The target is a DUF5082 domain-containing protein from Lachnospiraceae: MAKKNDRKEYNKLKKKKADNKKQQEQCQSEIDVLDEKIERLKAAYRKLDDAKEAIDDIKHNQRNMINSDLYQCMWTGSNAQECYDSCESGNLYTAYDGYVSNIDAAEDAINWEINTLKEKMNEKYGVLSGLVNAWDDLCTKIQNFFN

The starting design is a 94-residue minibinder: MEEKIKEAIERAKEFLEKYEGKKLTKEEKEEAIKLIKELIEAISELFGGKKFKEFFEAFADAMLLIEDSSKLIKQFLKIGIDFLKFLLRKRRKQ

Co-folded model of the target and the binder:
């Protein structure tokens, strides 16, 4: 028959087991949050990559308009200032190229953030593995307690 | 119309000056992203490009998820300002 101190110790093991389960559930919840962030970043990457093609299409259409303006300016004998004003559409190309370059930088930053989140997930999986090992030990101690 | 766009440019310039060299908090990133949206909407009105709106939503989500995005956000504000200034000059010639 268990002594009063033996029952108190058994109840401590049961509490540690219950606390371990809560810690496992919290750890898994944190992993799930990190995984959701990674999937959102992957989706954003794909949309940004698709947007580069759309920007290139707009840039191409503007290049055709700009080239037409320059040709018209030369044929009409427009002065150098009017030609410079038409050629400022070349700075439009620079602006589009700036946006594409920023999209490339955003894509790179997304990939680095995904790596950071994966590293955090790996740390959480390590913690979870330790909790599972402690759970198994607690279960064994409880099973053997009154032997 | 042109005055509303110039006001958006000025607000974006003021933001860049206020936070020059500073890391943005989440709330400050949200403010900057709102300003970027205003600049992109102005570009769309002058140019008629609905494709920029879809791009913006993906960009905004990414910038809020990335911890170290303050520099990218500021670069997008600066380029948006320069783009709008160029488009306003081009529109006056037409």

The site lies along the target's helices, where nonpolar residues such as L41, L48, I58 and I110 and the rings of Y96 and Y99 are bordered by charged K37, R40, K47 and E88. The binder covers it mainly with helices 3 and 4. All structures and changes in binding described here are computed predictions, unconfirmed by experiment.

## Candidate 1

K51Q+L65I is expected to be a stronger binder than the start, and both edits are carried forward. Both lie on helix 3. Position 51 loses its positive charge and moves from target A54 to I58. I65 meets the same target residues as leucine did, K37, R40 and L41, though its branching nearer the backbone may fit them better. Either edit could explain the gain.

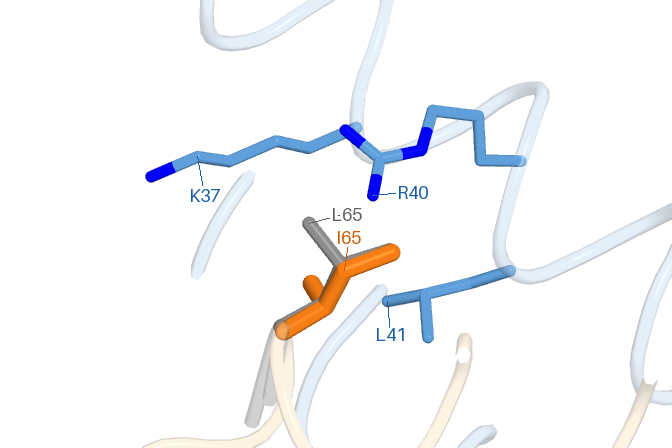
L65I beside target K37, R40 and L41, with the old side chain gray, the new one orange and target residues blue. Dashes in these pictures mark polar contacts in a single prediction; only those that persist from model to model count as bonds in the text.

## Candidate 2

With I65L+F76L, the prediction is a weaker binder than the best design so far, so neither edit stays. Restoring leucine at 65 gives up target K37. On helix 4, F76 reaches target Y99 and N102, while the smaller leucine reaches only Y99. The result fits a preference for isoleucine at 65 without isolating it.

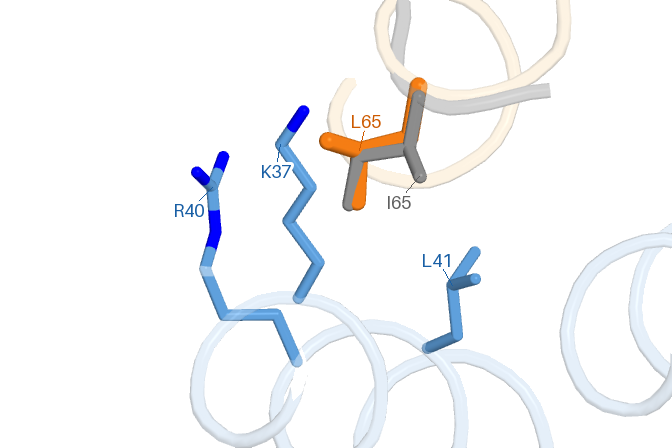
I65L with target K37, R40 and L41.

## Candidate 3

F83D+R89L is expected to bind about as well as the best design so far and is set aside. On helix 4, F83 rests against target L92, A95 and Y96; aspartate keeps A95 and hydrogen-bonds to target Y99. Leucine at 89 forfeits a salt bridge to target E88. The new hydrogen bond, along with a new contact between binder F59 and target A106, may offset the losses.

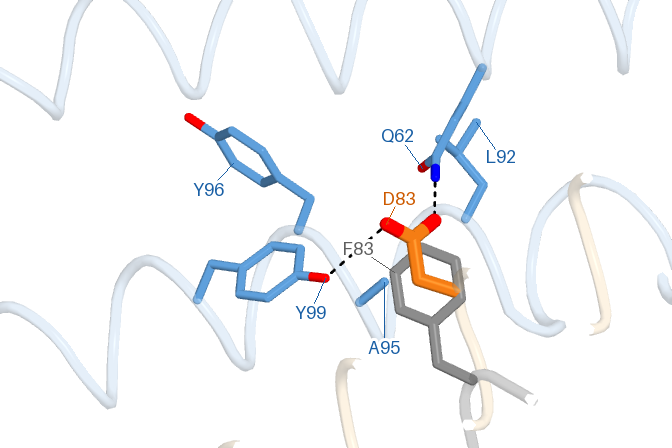
F83D among target L92, A95, Y96 and Y99.

## Candidate 4

F52M+R89Y leaves predicted binding essentially unchanged, and the edits are not kept. The F52 ring on helix 3 lies against target Y99, and binder R89 pairs with target E88, but neither replacement holds a lasting contact. The contacts do not explain why these losses cost so little.

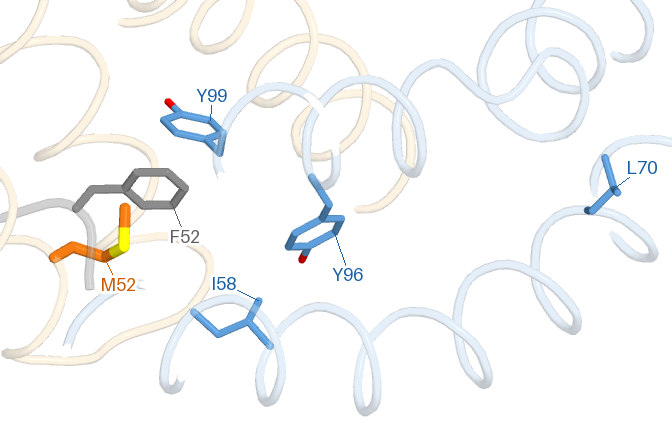
F52M near target I58, Y96 and Y99.

## Candidate 5

A62I+F86N is expected to be a far weaker binder and is dropped. Beforehand, binder A62 sits against target I110, and binder F86 covers target E88, N91 and L92. The variant cannot be placed reliably on the target, so its contacts are unknown. Isoleucine may crowd a spot suited to alanine, polar asparagine may cover L92 poorly, or both.

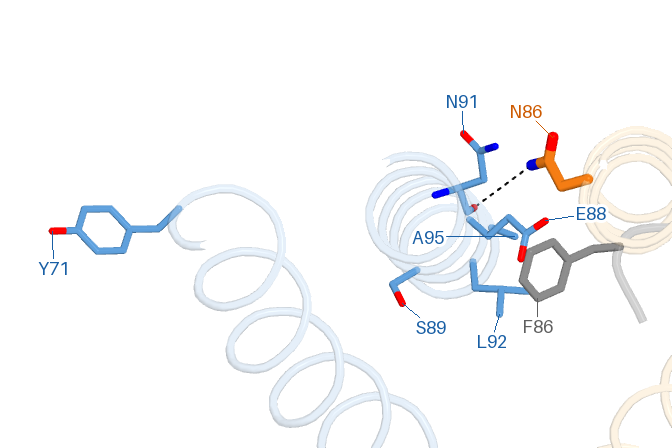
F86N with target E88, N91, L92 and A95.

## Candidate 6

F59E+F76L yields what is expected to be a stronger binder, now the best design so far. On helix 3, F59 only grazes target L48, whereas glutamate settles against L48 and A106, presumably through its methylene groups. L76 keeps target Y99 and loses N102.

The binder also shifts: its Q75 gains a hydrogen bond to target N102, and its F55 moves from target L48 and Y99 toward D50 and A54. Since F76L also appears in candidate 2, F59E is the tempting explanation, but neither edit is tested alone.

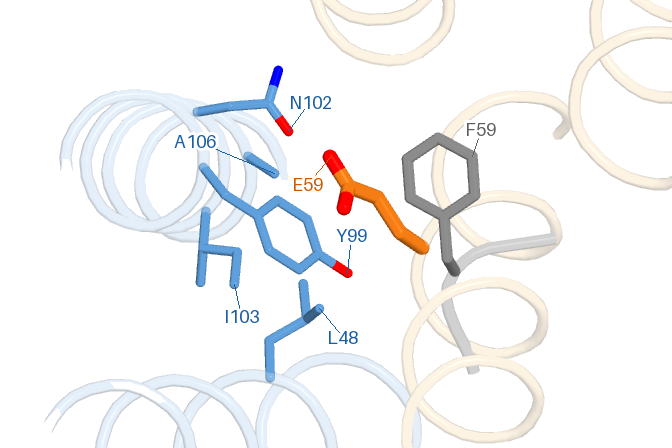
F59E beside target L48, N102 and A106.

## Candidate 7

F47P+F55Y is expected to be a stronger binder, and both edits are retained. In a binder loop, F47 just brushes target Y96, and proline makes no persistent contact. On helix 3, Y55 covers target D50, A51 and A54 as phenylalanine did, with a hydroxyl that may suit this partly polar patch. Elsewhere, binder E59 gains a hydrogen bond to target N102, while binder F83 leaves target L92. A stiffer loop or a better matched ring could be responsible.

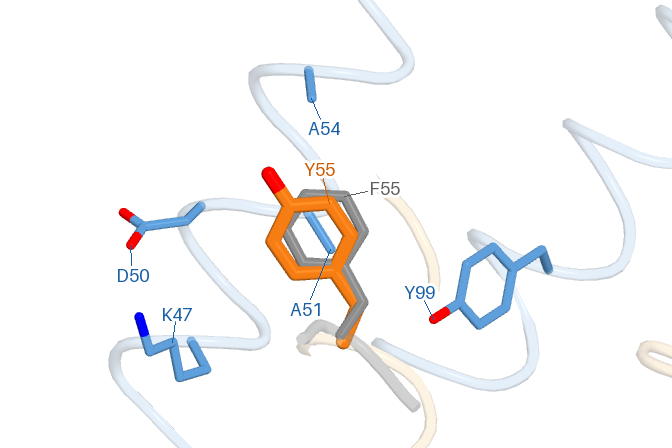
F55Y against target D50, A51 and A54.

## Candidate 8

For F52A+L72S, the expectation is a much weaker binder, and the pair is discarded. F52 had been lying against target I58 and Y99, and L72, on helix 4, against target A105 and A106. No dependable bound arrangement emerges afterward. Both edits remove nonpolar bulk, which could loosen the interface or the binder's own fold.

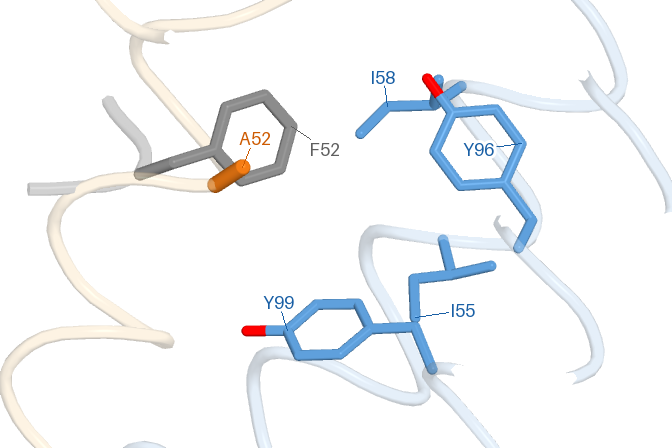
F52A with target I55, I58, Y96 and Y99.

## Candidate 9

I65F+F86Y is expected to be a weaker binder, so the best design so far stands. F65 retains target R40 and L41 but loses K37, and Y86 retains target L92 but loses E88. Both side chains grow, yet each touches less of the target. Like leucine, phenylalanine at 65 misses K37, hinting that shape matters more than size there, although the added hydroxyl at 86 may contribute.

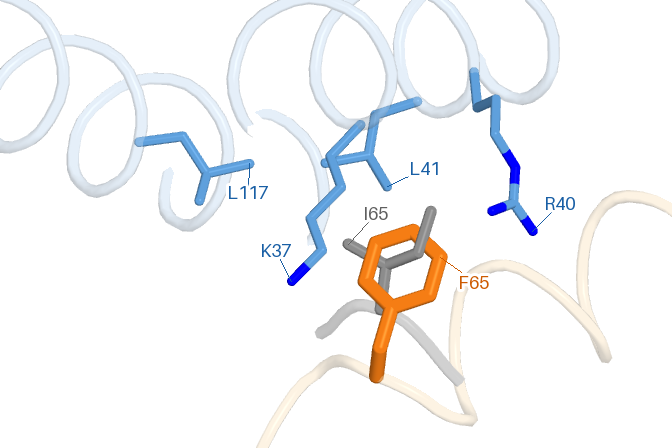
I65F among target K37, R40, L41 and L117.

## Candidate 10

After F56L+Q75D, expected binding is about the same, and neither edit is adopted. On helix 3, leucine at 56 maintains the contact with target Y99, suggesting that a ring is not essential. On helix 4, the shorter D75 only skims target N102, where glutamine made a hydrogen bond. Binder E59 loses its bond to N102 too, so these bonds seem dispensable here.

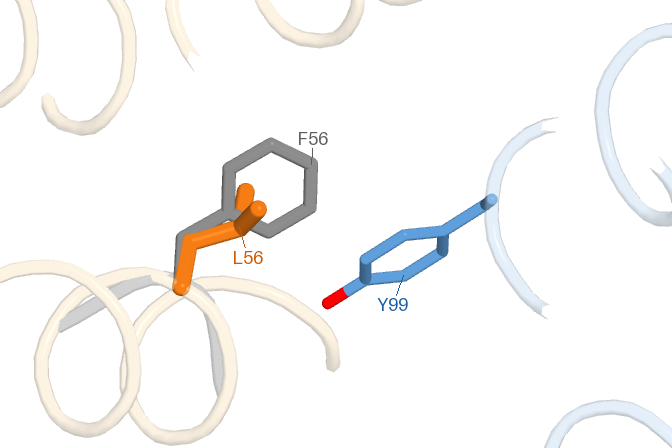
F56L next to target Y99.

## Candidate 11

F56H+F83D is expected to be a far weaker binder and goes no further. Binder F56 and F83 both lean on target Y99, with F83 also covering target A95 and Y96; the variant has no trustworthy placement. F83D is tolerated in candidate 3, but with another partner edit and an earlier design. Histidine may be the problem, or Y99 may not tolerate both neighbors turning polar.

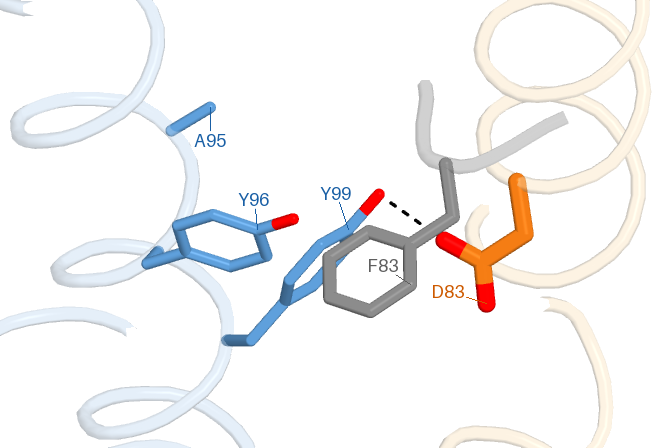
F83D with target A95, Y96 and Y99.

## Candidate 12

E59D+K93E gives a predicted binder that is much weaker, and it is rejected. E59 had touched target L48 and A106 and hydrogen-bonded to N102, while K93 on helix 4 formed a salt bridge with target E88. How the variant would sit is uncertain. Aspartate offers less carbon to pack against a nonpolar patch, and glutamate at 93 would face a like charge; either could be costly.

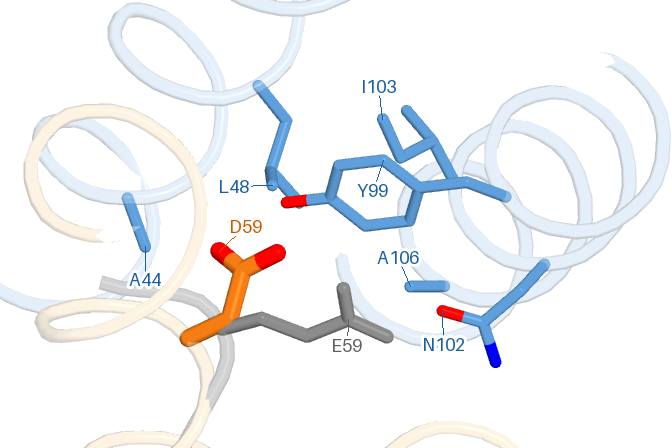
E59D near target L48, N102 and A106, with the variant superimposed on the earlier design's pose.

## Candidate 13

E59Y+Q75E is expected to be a weaker binder and is not carried forward. Y59 keeps target A106 but loses L48 and the bond to N102, which E75 now scarcely reaches. Along helix 3, binder E54 loses its salt bridge to target K47, and Y55 slides from target D50 and A54 toward L48. This partly reverses the movement in candidate 6, suggesting that a ring at 59 seats the helix less favorably.

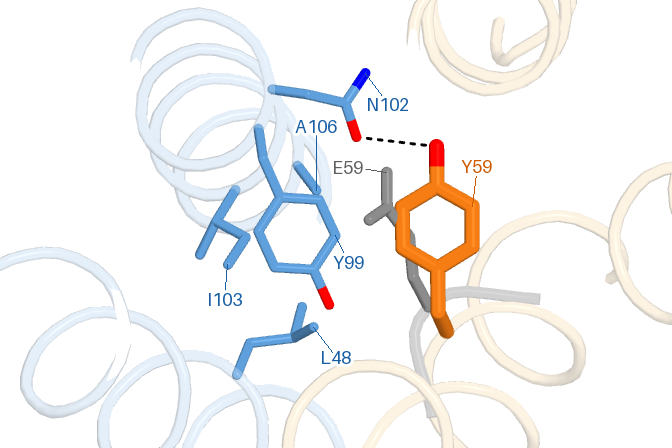
E59Y beside target L48, N102 and A106.

## Candidate 14

Q51A+F86L makes little difference to predicted binding, leaving the best design so far in place. Q51 is only marginally in touch with target A54 and I58, so alanine has little to lose. L86 holds on to target L92 and trades E88 for N91. A nonpolar side chain against L92 may be enough at this position.

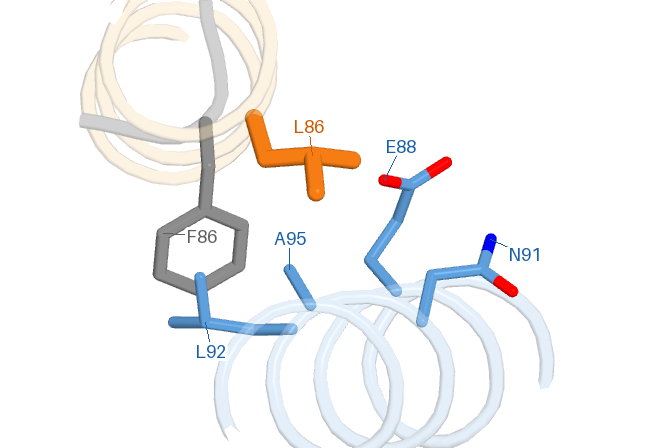
F86L among target E88, N91, L92 and A95.

## Candidate 15

D61E+Q75D is expected to be a stronger binder and becomes the best design so far. On helix 3, D61 hardly reaches target R40; glutamate, one methylene longer, forms a salt bridge with it. Binder positions 75 and 59 lose their hydrogen bonds to target N102, while F52 gains target I55 and F86 gains target A95. Q75D brings no evident gain in candidate 10, so the salt bridge is the likelier cause, though D61E is never tested alone.

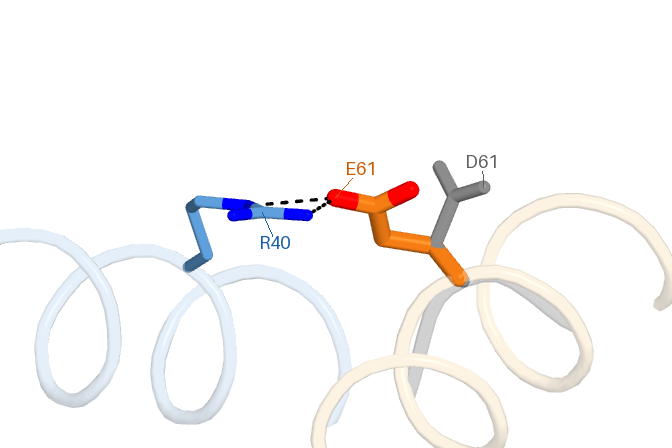
D61E with target R40.

## Candidate 16

With A58P+E61K, a far weaker binder is expected, and both edits are dropped. A58 had nestled against target A44 and K47, and E61 had paired with target R40. The variant finds no convincing position on the target. Proline lacks the backbone hydrogen a helix relies on and may distort helix 3, while lysine would turn attraction to R40 into repulsion.

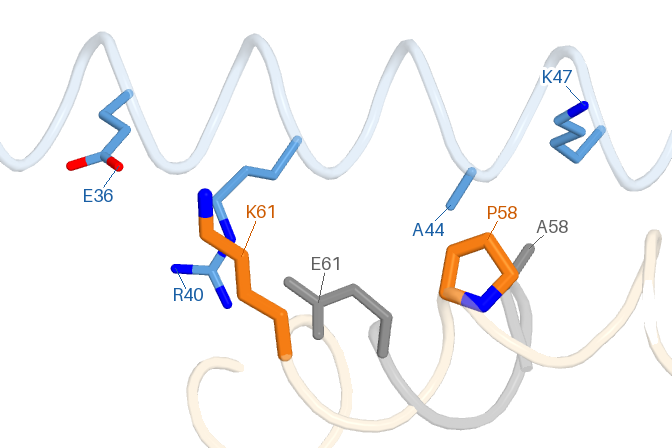
A58P+E61K near target R40, A44 and K47, with the variant superimposed on the earlier design's pose.

## Candidate 17

A58G+K90E is expected to be a much weaker binder, and neither edit is kept. Without alanine's methyl group, G58 only brushes target A44, K47 and L48. The binder shifts, and position 90 on helix 4 moves from the fringe of target L92 and Y96 to W75. Binder E54 also loses its salt bridge to target K47. Flexible glycine may loosen helix 3, but the charge reversal could equally drive the shift.

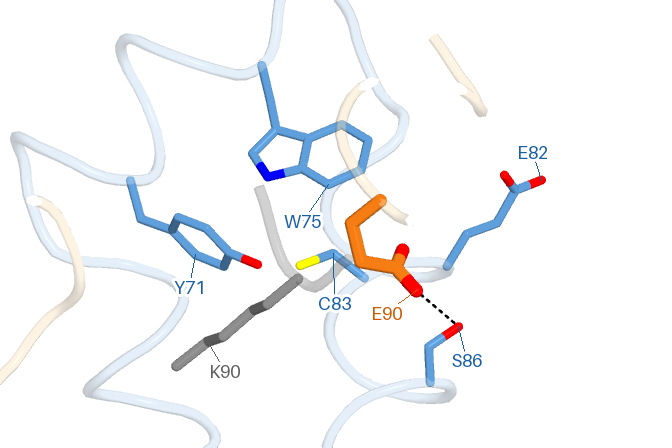
K90E near target Y71, W75 and E82, with the earlier binder superimposed on the new pose.

## The resulting design

Candidate 15 is the best overall and is expected to be a far stronger binder than the start. It carries F47P+K51Q+F55Y+F59E+D61E+L65I+Q75D+F76L.

Its sequence is: MEEKIKEAIERAKEFLEKYEGKKLTKEEKEEAIKLIKELIEAISELPGGKQFKEYFEAEAEAMLIIEDSSKLIKDLLKIGIDFLKFLLRKRRKQ

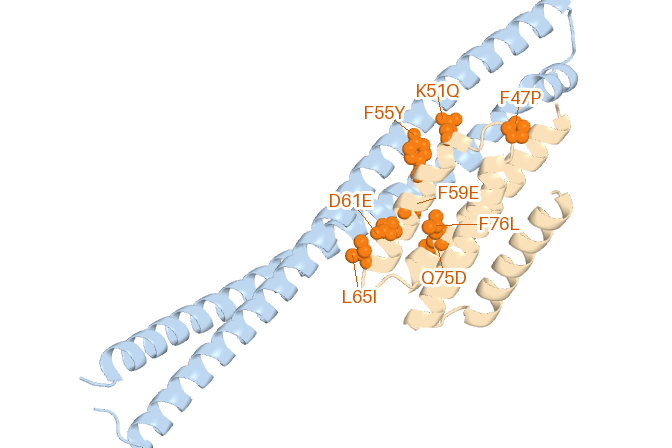
The whole final complex, with the target pale blue, the binder pale orange and side chains that differ from the start as orange spheres.

The predictions favor a largely nonpolar binder face edged with complementary charges. Binder F52, F56, I79 and F83 gather around target Y99, while F86 covers target L92, where leucine also seems acceptable. Binder I66 and L72 meet target A109. Along helix 3, the favored residues are tyrosine at 55, alanine at the close approaches of 58 and 62, glutamate at 59 and isoleucine at 65. At the edges, binder E54, E61 and K93 pair with target K47, R40 and E88, respectively, whereas hydrogen bonds to target N102 appear optional.

Because the edits come in pairs, the cautions are inferences. The predictions disfavor proline or glycine at binder position 58, bulk at 62, a ring or a shorter acid at 59, and charge reversals at 61, 90 or 93. Losing one large nonpolar contact is sometimes tolerated, but stripping nonpolar character from 52 and 72 together, or from 56 and 83 together, is expected to weaken binding greatly.